# Designing a minibinder for a plasmid-related protein

Target, a plasmid-related protein or one domain of it: MIEDKFMEIEDFDESSSERIVIAKLDVEKVFHYTGIQFFNEDVYLTPGLVKHIKRRHDGIWEIYKTEISNSILNPDYIGVNPKHDNSIEIYKRLDNVILIAITSKEDAGVIISSIYELDNAEHKITKRLNSGRIQEFD

Starting binder: SNEETLALFKRLMREARQRARAMEGLTDEQKINAVINASYDLSDELTKGGDPYLERAFEDYRINMMYGAALSED

A model of the two together, with the target as the first chain:
């Protein structure tokens, strides 16, 4: 049953060209909350994203990298961005609220497209809950 | 302007996809990965000042157009 030793994030080398499976997605719950059908539970992390995070969001990779897998499986909120197709946004309350954007690509699988700390998080979460853009994930 | 920068990004991404399609000895997954990696390098280069509007626009492009058609001619 358990996927607990599936990937070791500490061994990830973003200077490599290879992606890794970093997380599992609860596909049934994702569909329940968002209406978006993912056909693969394996979530990939790409070297390009990690390089980007390190360049633009100094320090957040080291703080949050070990929380990514659990945040994807058990977020606090889940929803969509109306400007994005075949994509979900998950929200996890850690030191700050992190947002993880995940998209399904036919040729590339299920990929994390963005990870960042959500600025003005409580206001945005309240607004997005009220509009129905996101829901509590149970 | 931000419009010119976004247009430049889209043009460079079209060229990057063309180059990836022409690569020999790589699998489709490797070519897709190269395009995805290039998208971050390009957006980081074009927003050296960290303009939040451009960063959002590049992310929107990446999610909606580039990932879905990373190796397409369009």
């Amino acid at each position: 049953m358990i996927e607990d030793k599936f990937m070791e994030i500490e061994d990830f080398d973003e200077s490599s060209s290879e992606r890794i499976v970093i997380a599992k997605l609860d596909v049934e719950k994702v569909f329940h909350y968002t209406g978006i059908q993912f056909f693969n539970e394996d979530v990939y992390l790409t070297p390009g994203l990690v390089k980007h995070i390190k360049r633009r969001h100094d320090g957040i990779w080291e703080i949050y990298k070990t929380e990514i897998s659990n945040s994807i499986l058990n977020p606090d909120y889940i929803g969509v961005n109306p400007k994005h197709d075949n994509s979900i946004e998950i929200y996890k309350r850690l030191d700050n609220v992190i947002l993880i954007a995940i998209t399904s690509k036919e040729d590339a699988g299920v990929i994390i497209s963005s990870i960042y700390e959500l600025d003005n998080a409580e206001h945005k979460i309240t607004k997005r809950l009220n509009s129905g853009r996101i829901q509590e994930f149970d | 302007s931000n419009e010119e920068t976004l247009a430049l990004f889209k043009r460079l991404m079209r060229e990057a996809r063309q180059r990836a399609r022409a690569m020999e000895g790589l699998t489709d997954e490797q070519k897709i990965n190269a395009v995805i990696n290039a998208s971050y390098d390009l957006s980081d280069e074009l927003t050296k000042g960290g303009d939040p509007y451009l960063e959002r626009a590049f992310e929107d492009y990446r999610i909606n157009m580039m990932y879905g058609a990373a190796l397409s001619e369009d």

All structures and changes in binding described here are predicted, not measured.

## Candidate 1

What is the expected effect of the binder mutations Y40Q and Y67D?

Result: Binding is likely far weaker than for the starting design, the first baseline. Tyr40, in the binder's second helix, rests against target Gly48, Leu49 and His52 and hydrogen-bonds to the Ser113 backbone. Tyr67, in its third helix, lies against target Thr103, Lys105 and Ser113. With both rings gone, no reliable bound arrangement emerges.

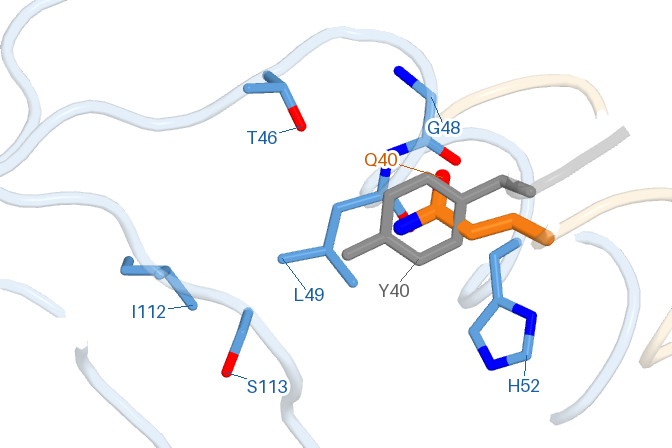
Y40Q near target Gly48, Leu49, His52 and Ser113, with the old side chain gray, the new one orange and target residues blue. Only one of the repeated predictions is pictured each time, with dashes for its possible hydrogen bonds; the text follows the consensus of the predictions, so the two can differ.

## Candidate 2

If I introduce D44E and Y67K, does binding go down?

Result: Yes, it is predicted to drop sharply. Asp44, in the binder's second helix, hydrogen-bonds to target His52 and forms salt bridges with Arg55 and Arg56. Glutamate may reach too far, or the new lysine may be repelled by target Lys105. The modelled complex is too uncertain to tell.

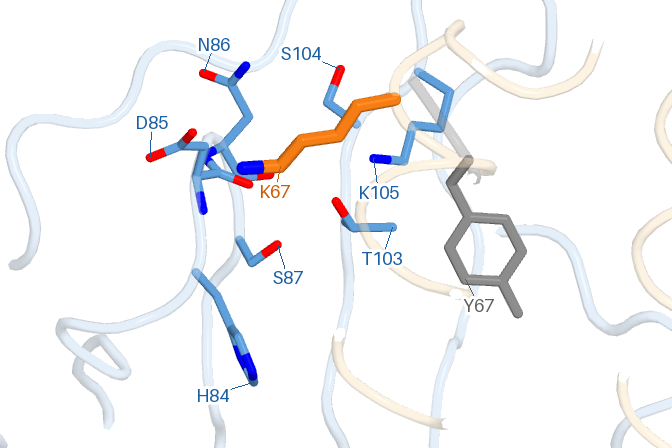
Y67K, laid onto the baseline's pose, near target Thr103 and Lys105.

## Candidate 3

Would I regret ordering E29Q with T47Q?

Result: Not really; predicted binding is about the same. Binder Gln29 trades a salt bridge with target Arg19 for a hydrogen bond. Binder loop residue 47 loses its side-chain bond to target Arg56 but keeps its backbone one. Neither lost contact seems essential, and the baseline stays.

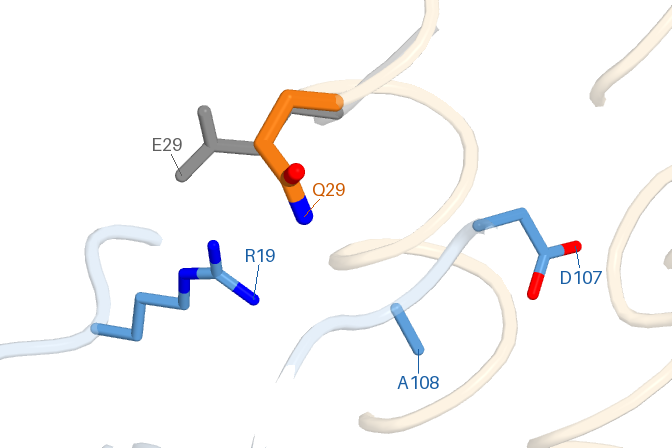
E29Q beside target Arg19.

## Candidate 4

How does Y40Q alone alter the interaction?

Result: The predicted interaction is greatly diminished, with no dependable placement of the binder. This mutation suffices to explain the first candidate's outcome. Glutamine can hydrogen-bond, but probably cannot replace a broad ring against target Gly48, Leu49 and His52.

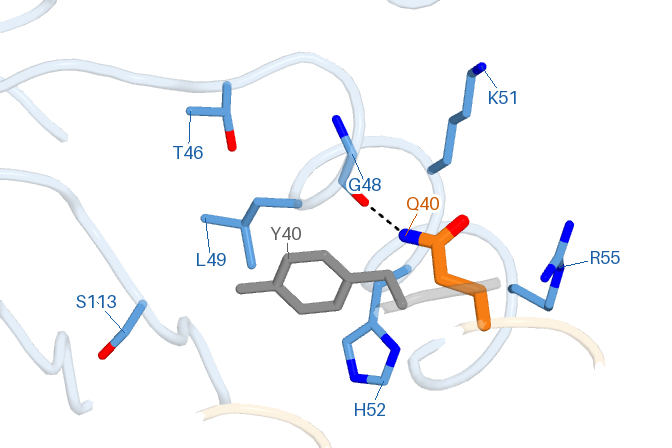
Y40Q among target Gly48, Leu49, His52 and Ser113.

## Candidate 5

Will the target be bound less tightly after N33W and E59N?

Result: Yes, less tightly, according to the prediction. Binder Trp33 gives up a hydrogen bond to the target's Ser17 backbone and lies against Arg19, Thr46, Ala108 and Ile111. Binder Asn59 still bonds to target Ser113. Nearby, binder Asn37 stops nestling against target Gly48, so the bulky ring may disturb the fit.

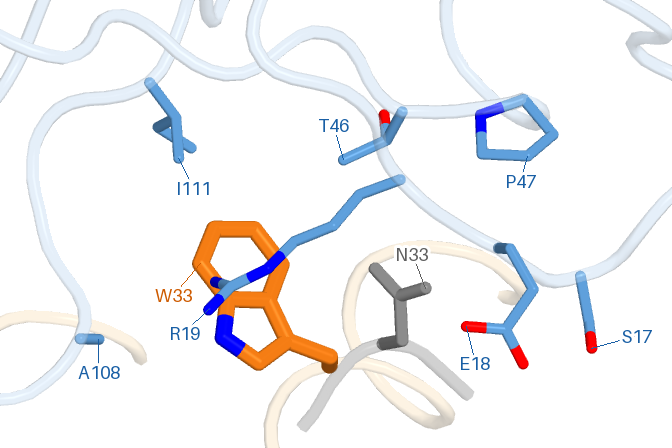
N33W among target Ser17, Arg19, Thr46, Ala108 and Ile111.

## Candidate 6

How is I63Y expected to compare with the baseline?

Result: Binding is likely impaired. Binder Ile63 sits against target His84 and Ser113. Tyrosine keeps His84 and reaches the Asp85 backbone but leaves Ser113. Binder Glu59 loses its bond to that serine, and the binder's backbone bonds to target Arg56 disappear. The larger ring may unseat the binder.

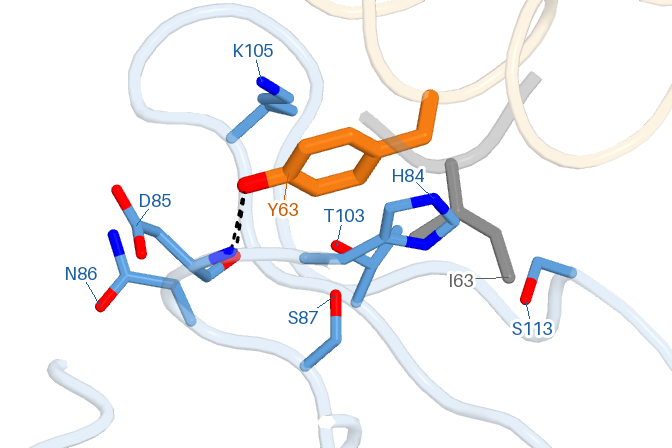
I63Y near target His84, Asp85, Lys105 and Ser113.

## Candidate 7

Does binding fall if I introduce N37A and D44F?

Result: No, it is predicted to hold roughly steady, and the baseline stays. Binder Ala37 loses the hydrogen bond to the target's Gly48 backbone, while Phe44 gives up its salt bridges and simply leans on target Arg55. Stacking against arginine, plus a new salt bridge from binder Asp41 to target Lys51, may compensate.

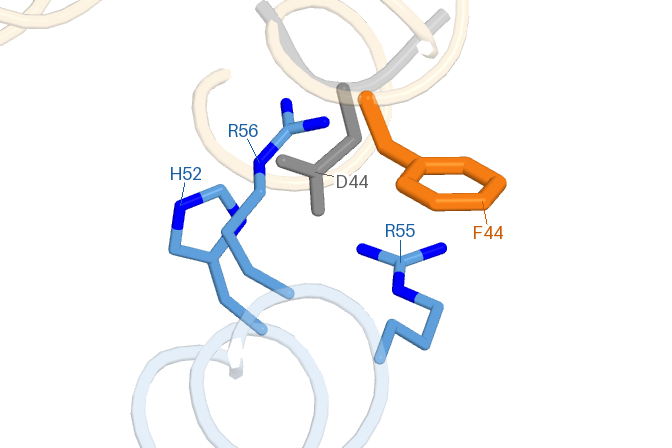
D44F beside target His52, Arg55 and Arg56.

## Candidate 8

Are T47V and Y67N mutations I'd regret ordering?

Result: Not really; expected binding hardly changes, so neither is kept. Binder Val47 retains the backbone bond to target Arg56. Binder Asn67 hydrogen-bonds to target Thr103 and still touches Lys105, suggesting that this position needs no ring.

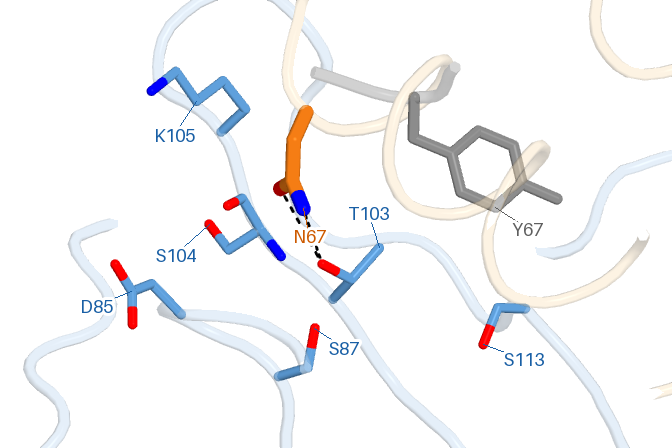
Y67N near target Thr103 and Lys105.

## Candidate 9

What do N33H and D44N do to the interaction?

Result: It is predicted to be greatly diminished, and no credible complex forms. The mutations alter the binder's link to the target's Ser17 backbone and remove the charge facing Arg55 and Arg56. Charge alone is an incomplete explanation, since the Phe44 candidate manages without it.

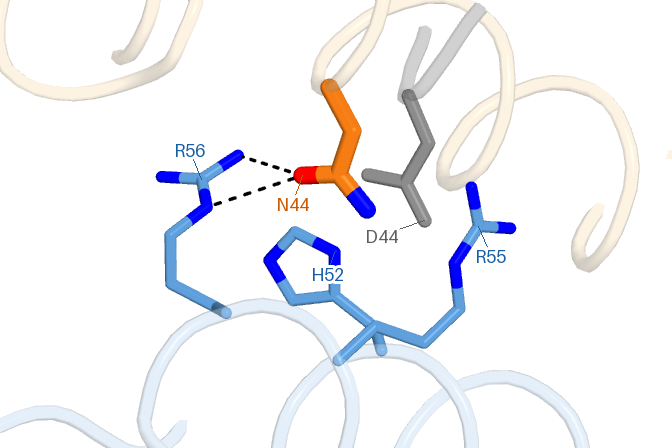
D44N beside target His52, Arg55 and Arg56.

## Candidate 10

Do R56E and D60T loosen the hold on the target?

Result: No, the predicted hold is tighter, and this becomes the baseline. In the binder's third helix, Arg56 sits near the like-charged target Arg133, whereas Glu56 forms a salt bridge with target Lys83. Binder Thr60 keeps the hydrogen bond to target His84 and also fits against it. Better charge matching and closer packing may both help.

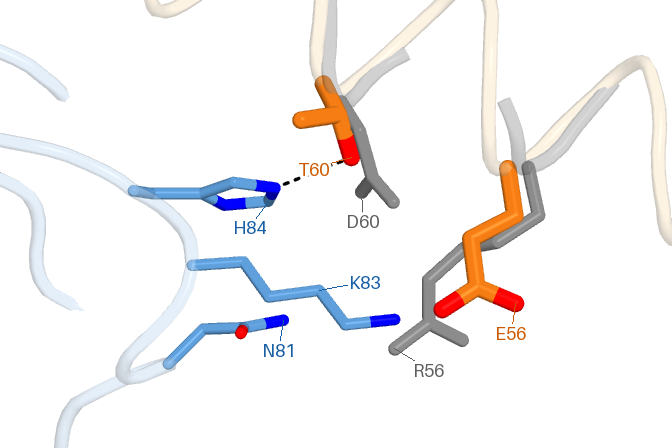
D60T and R56E near target Lys83 and His84.

## Candidate 11

What outcome is expected from D44W and R62L?

Result: Binding is likely much impaired, with no trustworthy bound position. Binder Arg62 has no lasting target contact, so suspicion falls on tryptophan, perhaps too bulky beside target His52, Arg55 and Arg56. An effect of Leu62 on the binder's fold remains possible.

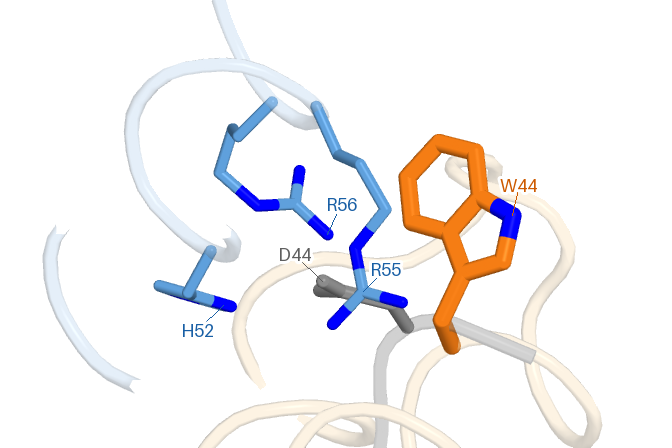
D44W beside target His52, Arg55 and Arg56.

## Candidate 12

If I make D44E and K48L, does binding decline?

Result: Yes, it is predicted to fall steeply, leaving the binder's placement unresolved. Binder Lys48 only grazes target Arg56. Both candidates carrying Glu44 fare badly, suggesting that the right charge cannot make up for extra length, though neither tests it alone.

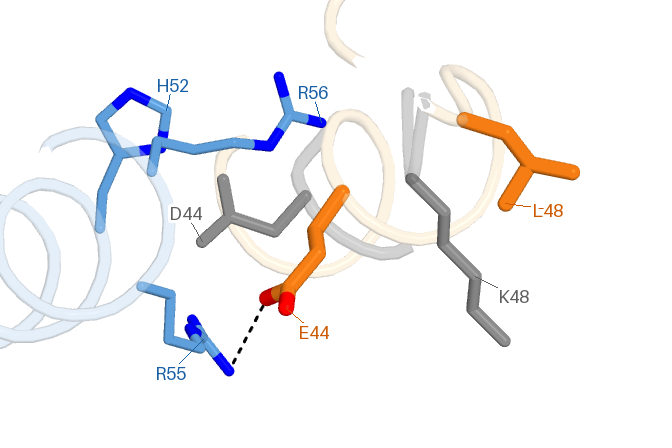
D44E and K48L near target His52, Arg55 and Arg56.

## Candidate 13

Is Y40A something I'd regret ordering?

Result: Probably; predicted binding gets far worse, and no convincing complex remains. Alanine can neither cover target Gly48, Leu49 and His52 nor reach the Ser113 backbone, which supports binder Tyr40 as an anchor.

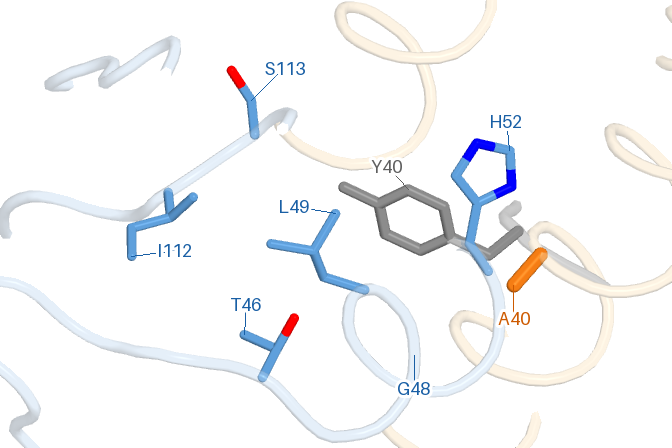
Y40A among target Gly48, Leu49, His52 and Ser113.

## Candidate 14

How do D28R and D51N change the interaction?

Result: The predicted interaction is enhanced, and both join the baseline. Binder residue 28, in the second helix, goes from no lasting contact to a salt bridge with target Asp107, and binder Gln30 gains a hydrogen bond to target Glu18. Binder loop residue 51 stays out of steady contact. The charge reversal is the more visible explanation, but is not isolated.

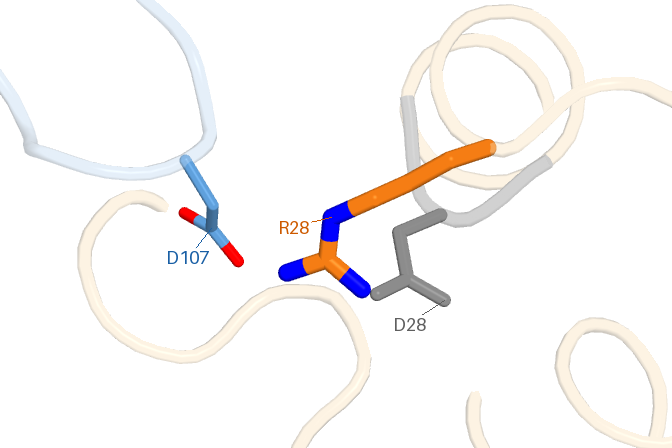
D28R beside target Asp107.

## Candidate 15

Will the target be held less tightly after Y67Q?

Result: No, more tightly in the prediction, making this the baseline. Binder Tyr67 only rests against the target, while glutamine hydrogen-bonds to target Thr103 and the Asp85 backbone and still touches Lys105. An amide seems to suit this polar patch. The binder also shifts, bringing its Ile63 and Met66 against target Thr103 but breaking the salt bridge from its Arg28.

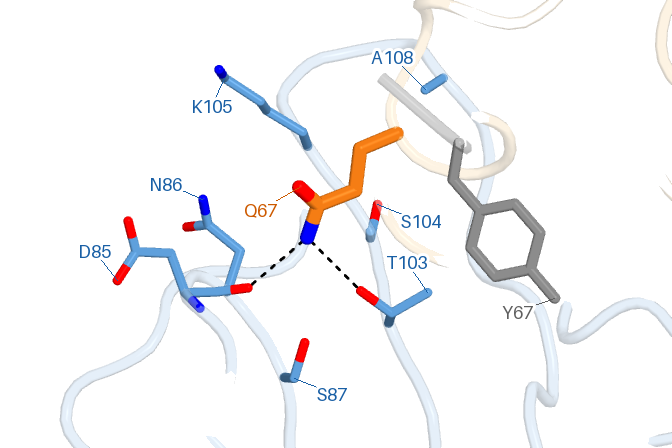
Y67Q near target Asp85, Thr103 and Lys105.

## Candidate 16

How should Y40N with Q67N compare with the baseline?

Result: Binding is likely far weaker, and the complex cannot be modelled reliably. Shortening binder residue 67 may cost the bond to target Asp85, but asparagine is tolerated there in candidate 8. Losing the binder's Tyr40 is the likelier cause.

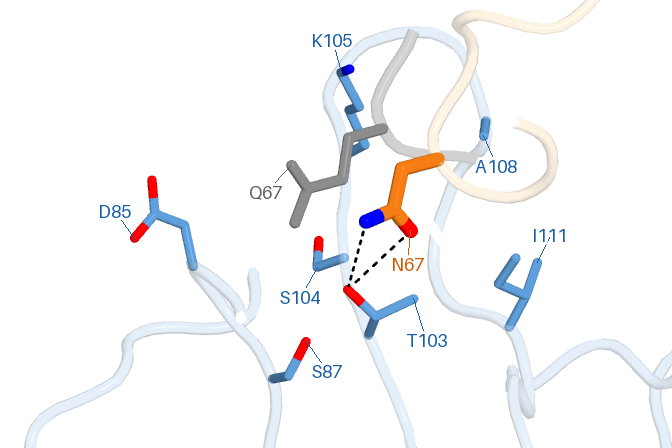
Q67N near target Asp85, Thr103 and Lys105.

## Candidate 17

Does binding go down with L8E and E29Q?

Result: No, it is predicted to go up, and both enter the baseline. Binder residue 8, in the first helix, has no steady target contact before or after. Binder Gln29 loses the salt bridge to target Arg19 but stays against it. Binder Asn33, Ile36 and Asn37 gain contacts with target Arg19, Thr46 and Ser17, respectively. Why is unclear, as E29Q brings no gain in candidate 3.

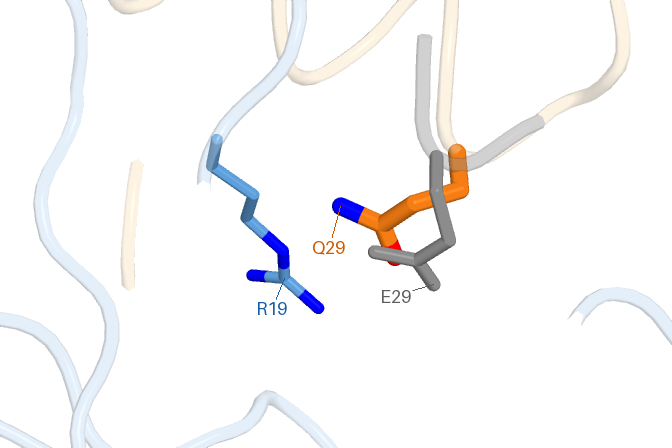
E29Q next to target Arg19.

## Candidate 18

Would I regret ordering Q29M and I63A?

Result: Probably; predicted binding gets much worse. Binder Met29 adds contacts with target Asp107 and Ala108, but Ala63 retains only target His84, losing Thr103 and Ser113. Binder Asn37 also loses its bond to target Ser17. A gap left by isoleucine is a plausible cause, though methionine may contribute.

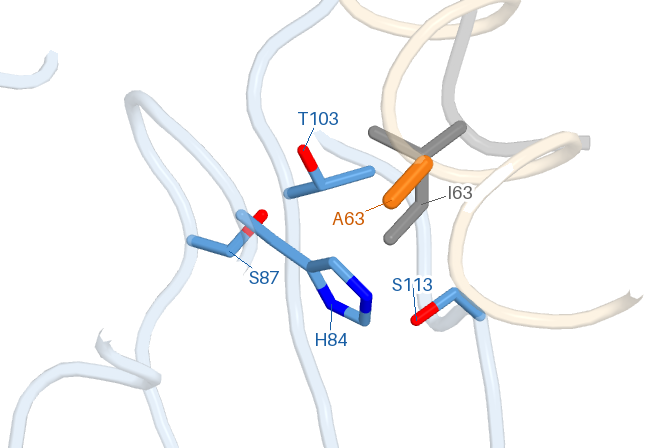
I63A near target His84, Thr103 and Ser113.

## What does this target want from a binder?

The best design is candidate 17, carrying L8E, D28R, E29Q, D51N, R56E, D60T and Y67Q. It is predicted to bind far better than the start.

Final binder: SNEETLAEFKRLMREARQRARAMEGLTRQQKINAVINASYDLSDELTKGGNPYLEEAFETYRINMMQGAALSED

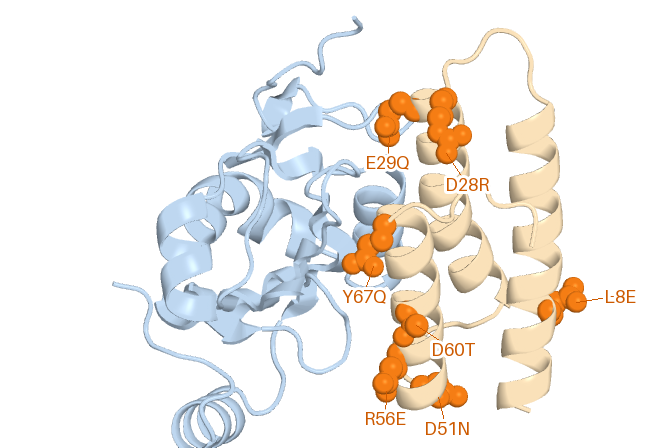
The final complex, with the target pale blue, the binder pale orange and side chains that differ from the start as orange spheres.

In the binder's second helix, the predictions favor Tyr40 against target Gly48, Leu49 and His52, and a short acid, Asp44, facing target Arg55 and Arg56. Binder Asp41 adds salt bridges to target Lys51 and Arg55.

In the third helix, they favor mid-sized, hydrophobic Ile63 against target His84, Thr103 and Ser113, and hydrogen-bonding Gln67 by target Thr103 and Asp85. Acidic Glu56 and compact Thr60 are favored as a pair, facing target Lys83 and His84.

They argue against shrinking binder Tyr40 or enlarging Ile63 to tyrosine. On evidence from paired mutations only, they also disfavor alanine at binder position 63, tryptophan or histidine at 33, and glutamate, asparagine or tryptophan at 44, where phenylalanine is tolerated alongside N37A.